Changing a nanobody against a Clostridium helix-turn-helix protein

The target is a helix-turn-helix domain-containing protein from Clostridium.

Target sequence: MSKVLFLRRGYAIPQELVADKLGISRKTLRKKEKGEGDFTKSEMIAYTDILKNYDPELTVDEIFFN

Starting nanobody, numbered sequentially rather than by an antibody scheme: QVQLVESGGGPVEAGGSLRLSCAASGRVDGNYAFAWFRQAPGKEREFLSVLLWDDGTTSIADSVKGRFTMSRDPAKITVYLQMNGLKPEDTAVYYCAAARIRFIQNFWSASSYVDWGQGTQVTVSS

Modelled complex:
């Protein structure tokens, strides 16, 4: 289970909001959040920007690589 | 406030397994997160895992991923830490912590959690 899925659920962020911001379908987002596909660099940055509204100190590395 | 009581610690040989329990009392609902931390002698408290009470979603620290898992039993209002493949460096006091999710900014930081158990000692011999 990826940290990004945990954080999205913990902050109660709608899946559709994230999918729209990343420019992918909800189905694709769900697969990537479960580790069944990789996020692109631009997707990681966009996702991190969303999460920074809740914890401004979050980084791409902390969320996606640790 | 939620009261937390850890149990299940003790001595164990390297390579062995233990399951820690953290029984919660008080009003626990889907707005709570529970976490496990540990503190070895002379070291800072280390985040291990966190669980969202509502649906049981968890996150596990990379340092213990593949060896430790966190779970819950809603009927007993209890969270668990299953520890496999224990090593001497896992020797520490293990703490259960809880907080309301709306007050948590950083799920990995001990400072986000307001309710703490007394801790249970795990000692791994070689």
């Amino acid at each position: 289970m990826s940290k990004v899925l945990f954080l999205r659920r913990g902050y109660a962020i709608p899946q559709e909001l994230v999918a729209d911001k990343l420019g992918i379908s909800r189905k694709t987002l769900r697969k990537k959040e479960k580790g069944e596909g990789d996020f692109t660099k631009s997707e990681m940055i966009a996702y991190t920007d969303i999460l920074k509204n809740y914890d401004p100190e979050l980084t791409v590395d902390e969320i996606f690589f640790n | 406030q939620v009261q937390l009581v850890e149990s299940g610690g003790g001595p164990v040989e390297a390579g062995g397994s233990l399951r820690l329990s953290c029984a919660a009392s008080g009003r626990v609902d889907g707005n709570y997160a529970f976490a496990w931390f540990r503190q070895a002698p002379g070291k800072e408290r280390e985040f291990l895992s966190v669980l969202l009470w509502d649906d049981g979603t968890t996150s596990i620290a990379d340092s213990v991923k593949g060896r430790f898992t966190m779970s819950r039993d809603p009927a007993k209002i209890t969270v668990y830490l299953q520890m496999n493949g224990l090593k001497p460096e896992d020797t520490a006091v293990y703490y259960c912590a809880a907080a309301r999710i709306r007050f948590i900014q950083n799920f990995w930081s001990a400072s986000s959690y307001v309710d703490w158990g007394q801790g249970t000692q795990v000692t791994v011999s070689s």

All structures and binding effects here are computed predictions, not laboratory measurements.

Round 1 makes the change T57N in the binder's CDR2, where threonine rests against target M1, F6 and R9 and hydrogen-bonds to R9. Predicted affinity falls sharply. The variant cannot be placed reliably on the target, perhaps because asparagine lacks threonine's compact, branched shape. The starting design remains the parent, the design on which the next change is made.

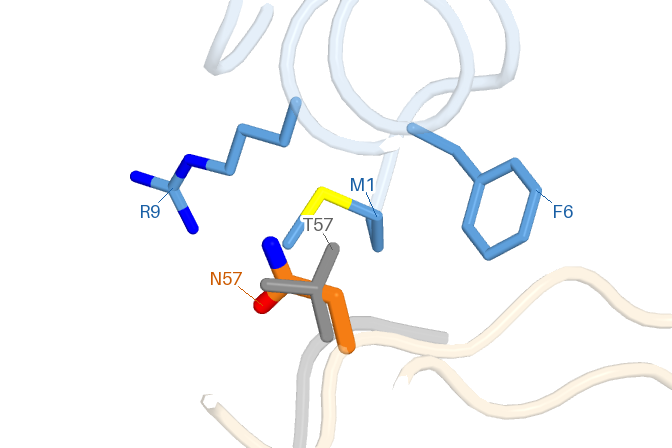
T57N beside target M1, F6 and R9, with the old side chain gray, the new one orange and target residues blue. Dashes in these pictures mark polar contacts in a single prediction; the text follows the consensus of the predictions, so the two can differ.

Round 2 combines T58Y and S59W in CDR2. T58 grazes target M1 and F6, while S59 lies against F6. The pair is expected to enhance affinity and becomes the parent. Y58 stays peripheral, but W59 spreads across target M1, S2, K3 and F6, while binder T57 gives up packing against F6 and R9. The broad tryptophan ring plausibly covers surface that serine cannot reach, though this round does not separate the changes.

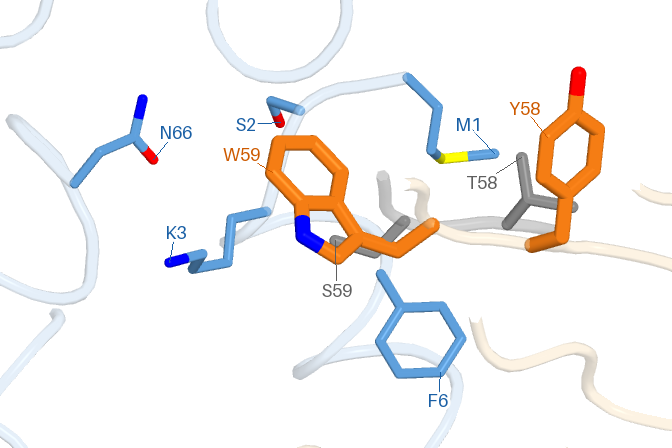
T58Y and S59W with target M1, S2, K3, F6 and N66.

Round 3 tries F107P in CDR3, replacing a ring that contacts target F6, L7, G10 and Y11. A large loss of affinity is predicted, so the parent stands. The nanobody adopts a different pose, with P107 against target K3 and F6. Proline probably cannot fill the ring's space, and it also constrains the loop.

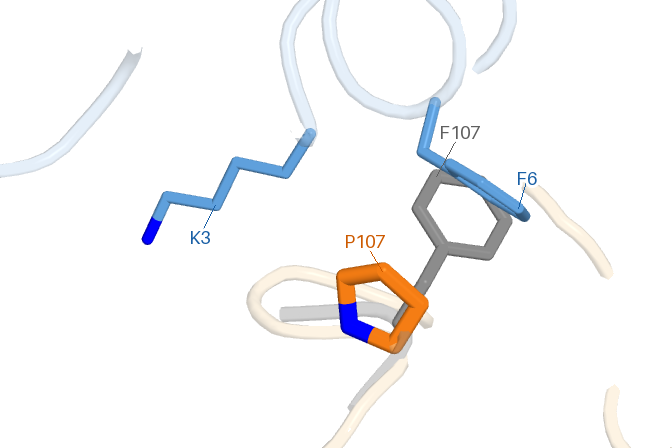
F107P with target K3 and F6, the parent laid onto the new pose.

Round 4 pairs W59S with Q105E. W59 covers target M1, S2, K3 and F6; Q105, in CDR3, touches target D55 and makes a backbone hydrogen bond to target Y11. Predicted affinity falls, and neither change is kept. S59 reaches only F6, although binder T57 regains its earlier packing. E105 retains the backbone bond but leaves target D55. Lost ring contact and repulsion between acidic side chains could both contribute.

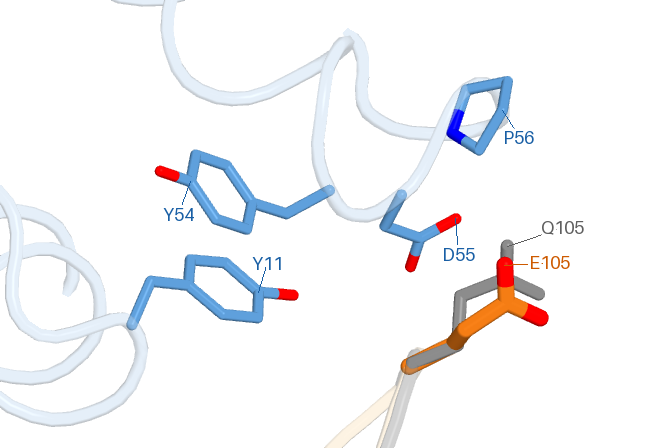
Q105E with target Y11, Y54, D55 and P56.

Round 5 puts W59Y and Q105L at the same sites, which face the target's N-terminal stretch and its Y11 and D55, respectively. These changes are expected to reduce affinity and are dropped. Y59 holds target S2, K3 and F6 but misses M1, while L105 keeps the backbone bond and loses target D55. Either the smaller ring or the missing polar amide may be responsible.

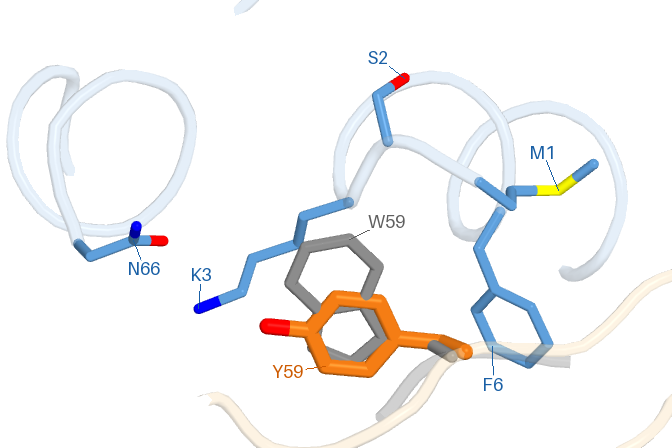
W59Y with target M1, S2, K3, F6 and N66.

Round 6 tests Q105Y alone, replacing the glutamine beside target Y11 and D55. Predicted affinity drops steeply, and Q105 stays. No dependable pose emerges, so contacts cannot explain the result; a rigid ring may simply fit poorly here.

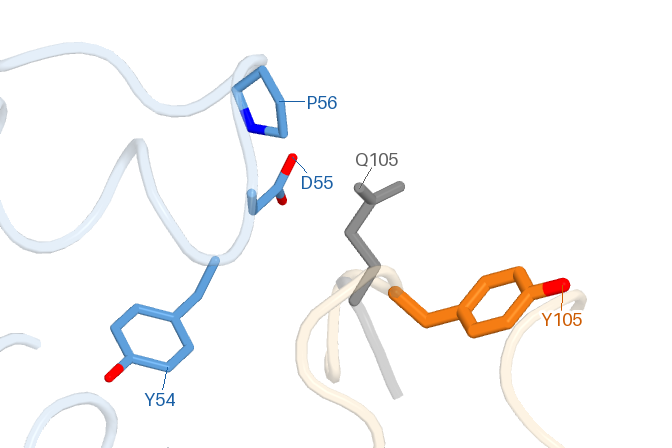
Q105Y laid onto the parent's pose, with target Y54, D55 and P56.

Round 7 introduces T57S where the parent's threonine touches target M1 and hydrogen-bonds to target R9. This is expected to reduce affinity greatly and is not kept. The model finds no convincing placement. Serine preserves the hydroxyl, so this result, alongside T57N, suggests that threonine's methyl group and branching matter.

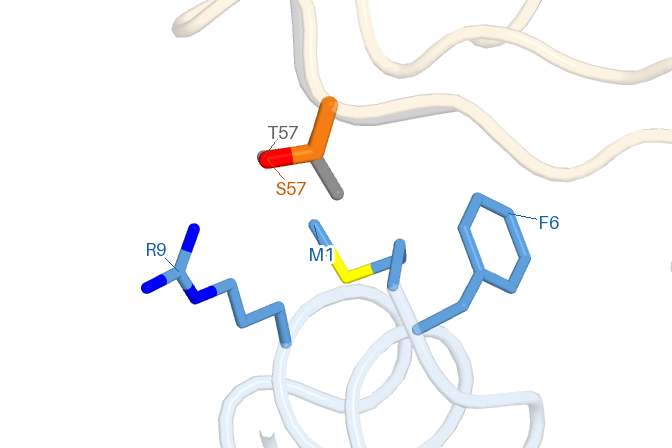
T57S laid onto the parent's pose, with target M1, F6 and R9.

Round 8 joins Q105N with W108S in CDR3. Q105 meets target Y11 and D55, while W108 lies against target K3, F6 and L7 and hydrogen-bonds to target E62. Predicted affinity falls far below that of the parent, which is retained. N105 keeps only the backbone bond, S108 makes no lasting contact, and binder W59 slips off target M1 and S2. Removing a large ring likely leaves a gap, though the shorter amide may also cost something.

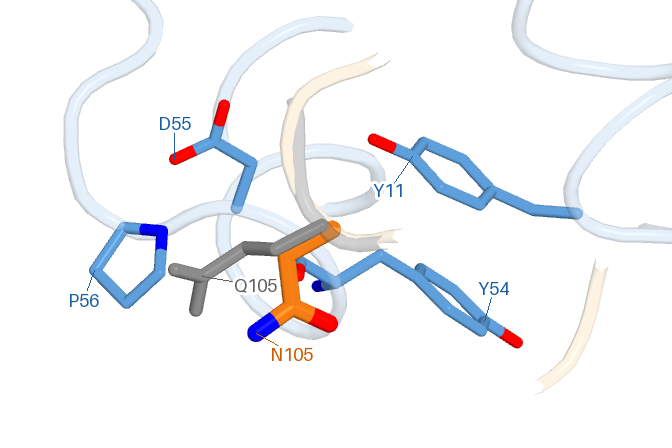
Q105N with target Y11, Y54, D55 and P56.

Round 9 makes Q105R and N106Y. Q105 contacts target Y11 and D55, and N106 only brushes that aspartate. The prediction is a steep fall in affinity, and both are discarded. Y106 settles against target D55, but R105 keeps only the backbone bond. Binder W59 loses target M1 and S2, and binder W108 loses target F6, suggesting that the local gain disturbs the wider fit.

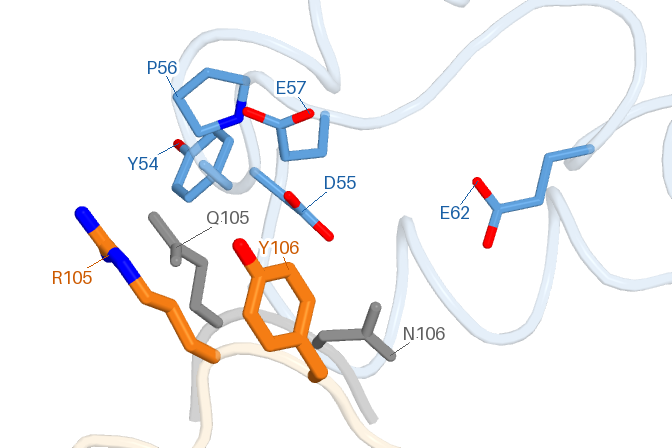
Q105R and N106Y with target Y54, D55, P56, E57 and E62.

Round 10 applies W108F to the tryptophan that meets target K3, F6 and L7 and bonds to target E62. Predicted affinity rises, making this the parent. F108 keeps K3, F6 and L7 without the hydrogen bond, while binder W59 loses target M1 and binder F107 loses target L7. These losses do not explain the gain, although the smaller ring may sit more comfortably against the helix.

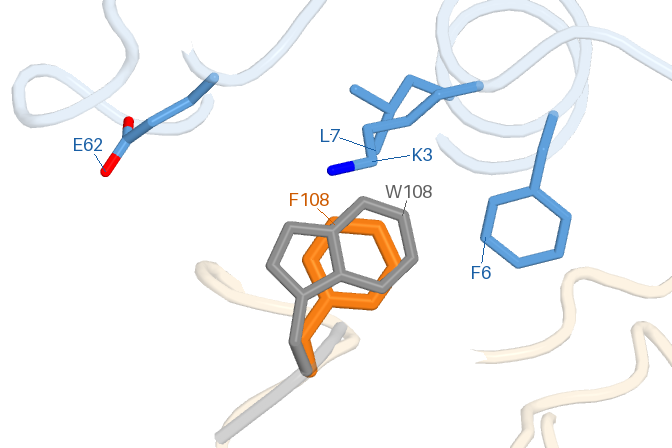
W108F with target K3, F6, L7 and E62.

Round 11 tries F108M, exchanging the ring against target K3, F6 and L7 for a flexible chain. The change is expected to reduce affinity substantially, so F108 remains. M108 reaches only K3, though binder W59 recovers target M1. Hydrophobic character alone seems insufficient without a flat aromatic face.

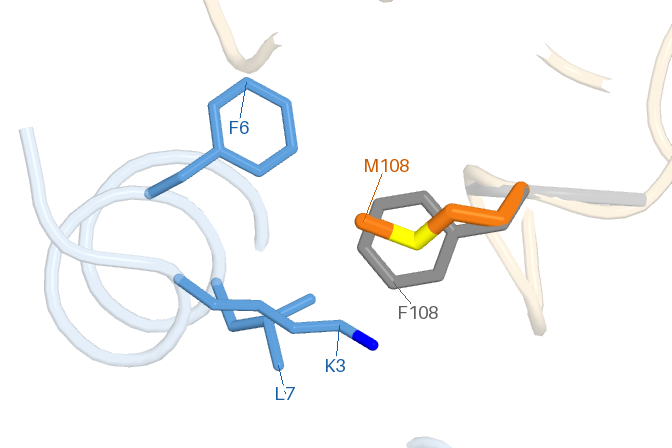
F108M with target K3, F6 and L7.

Round 12 makes F108Q at the same contact with target K3, F6 and L7. Predicted affinity plunges, leaving the parent in place. The variant has no trustworthy pose, but a polar amide would plausibly be a poor partner for this largely nonpolar patch.

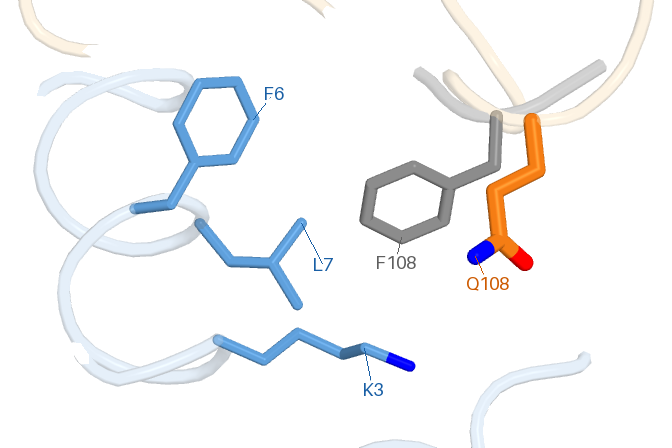
F108Q laid onto the parent's pose, with target K3, F6 and L7.

Round 13 introduces F103Y at a CDR3 position with no persistent target contact. Predicted affinity is essentially unchanged, and the parent keeps F103. Y103 does not engage the target either, so its added hydroxyl presumably has little to offer.

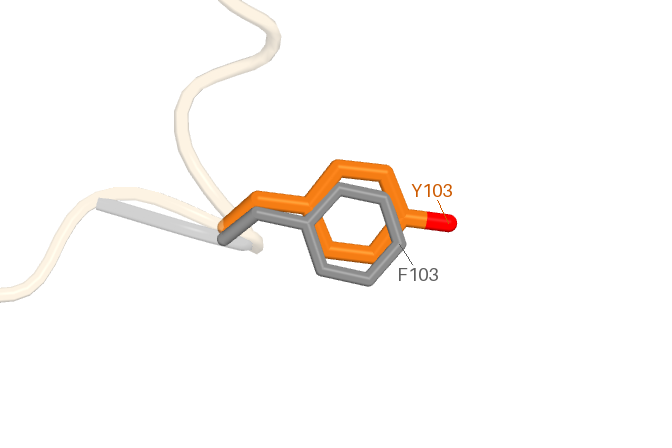
F103Y, with no target residue close enough to be drawn.

Round 14 combines L52I and Y58K in CDR2. L52 nestles against target F6, R9 and G10, while Y58 skims target M1 and F6. Together they are expected to reduce affinity severely, and neither is carried forward. In an altered pose, I52 retains only F6 and K58 grazes target K3 and F6. Branching nearer the backbone may spoil the fit, or the added positive charge may be unwelcome near target K3.

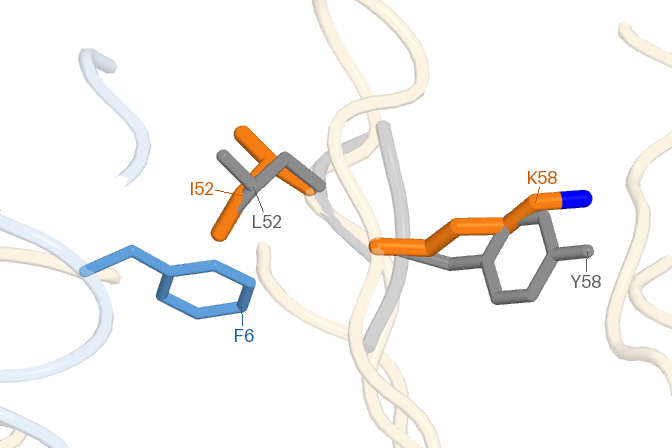
L52I and Y58K with target F6, the parent laid onto the new pose.

Round 15 makes I101R in CDR3, where isoleucine has only glancing contact with target G10. Predicted affinity rises, and the variant becomes the parent. R101 now rests on G10, although its charge lies close to the similarly charged target R9. Meanwhile, binder D54 gains a salt bridge to R9. The closer packing and this bridge may outweigh the repulsion.

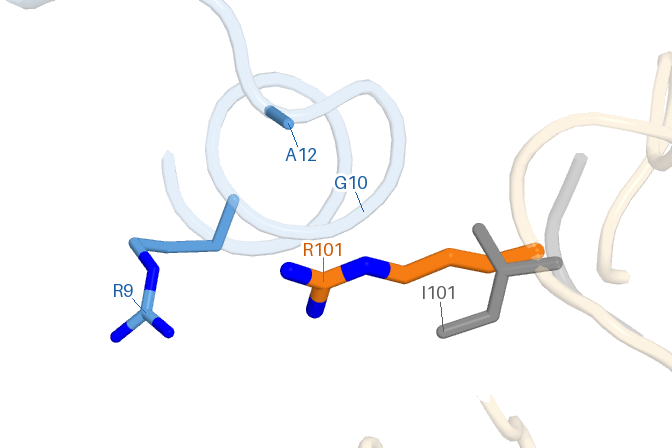
I101R with target R9, G10 and A12.

Round 16 pairs W59S with N106R. W59 covers target S2, K3 and F6, and N106 lightly touches target D55. The combination is expected to reduce affinity and is set aside. R106 forms salt bridges with target D55 and E62, but S59 retains only F6. Target R9 gains packing and a hydrogen bond from binder T57 while losing its bridge to binder D54. The new charge pairs apparently cannot make up for what is lost.

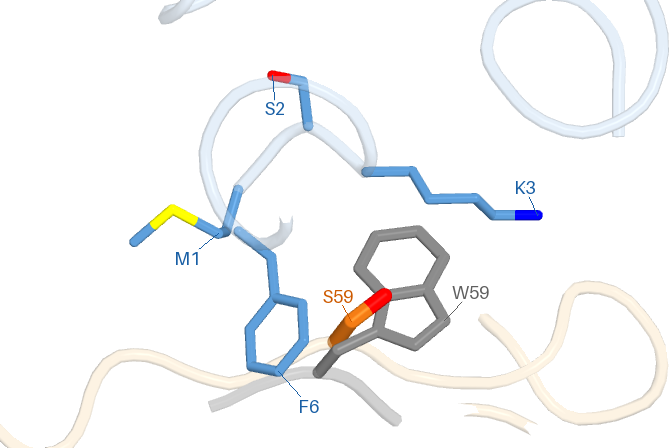
W59S with target M1, S2, K3 and F6.

The best design is the one from round 15, carrying T58Y, S59W, I101R and W108F. Its predicted affinity is far above that of the start, and its interface is modelled with confidence.

Final sequence: QVQLVESGGGPVEAGGSLRLSCAASGRVDGNYAFAWFRQAPGKEREFLSVLLWDDGTYWIADSVKGRFTMSRDPAKITVYLQMNGLKPEDTAVYYCAAARRRFIQNFFSASSYVDWGQGTQVTVSS

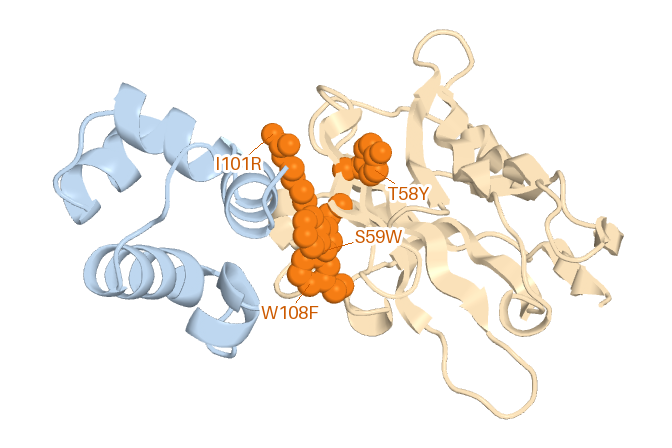
The whole final complex, target pale blue and binder pale orange, with side chains that differ from the start as orange spheres.

The predictions favor a binder that covers the target's N-terminal helix, especially F6, with aromatic and aliphatic side chains. On the binder, that means phenylalanine at 107 and a ring at 108, where phenylalanine is preferred to tryptophan, supported by V50 and L52. Tryptophan at 59 also appears favored, although it is only ever changed alongside another position. Threonine suits 57, and glutamine suits 105, beside target Y11 and D55. Around target R9, the binder's own D54 and D55 supply salt bridges, while its long R101 side chain reaches target G10.

The predictions argue against proline at 107, nonaromatic residues at 108, tyrosine at 105, and even the modest swaps to serine or asparagine at 57. They also disfavor combinations that gain contacts near the target's acidic D55 and E62 while giving up aromatic coverage of its N-terminal region.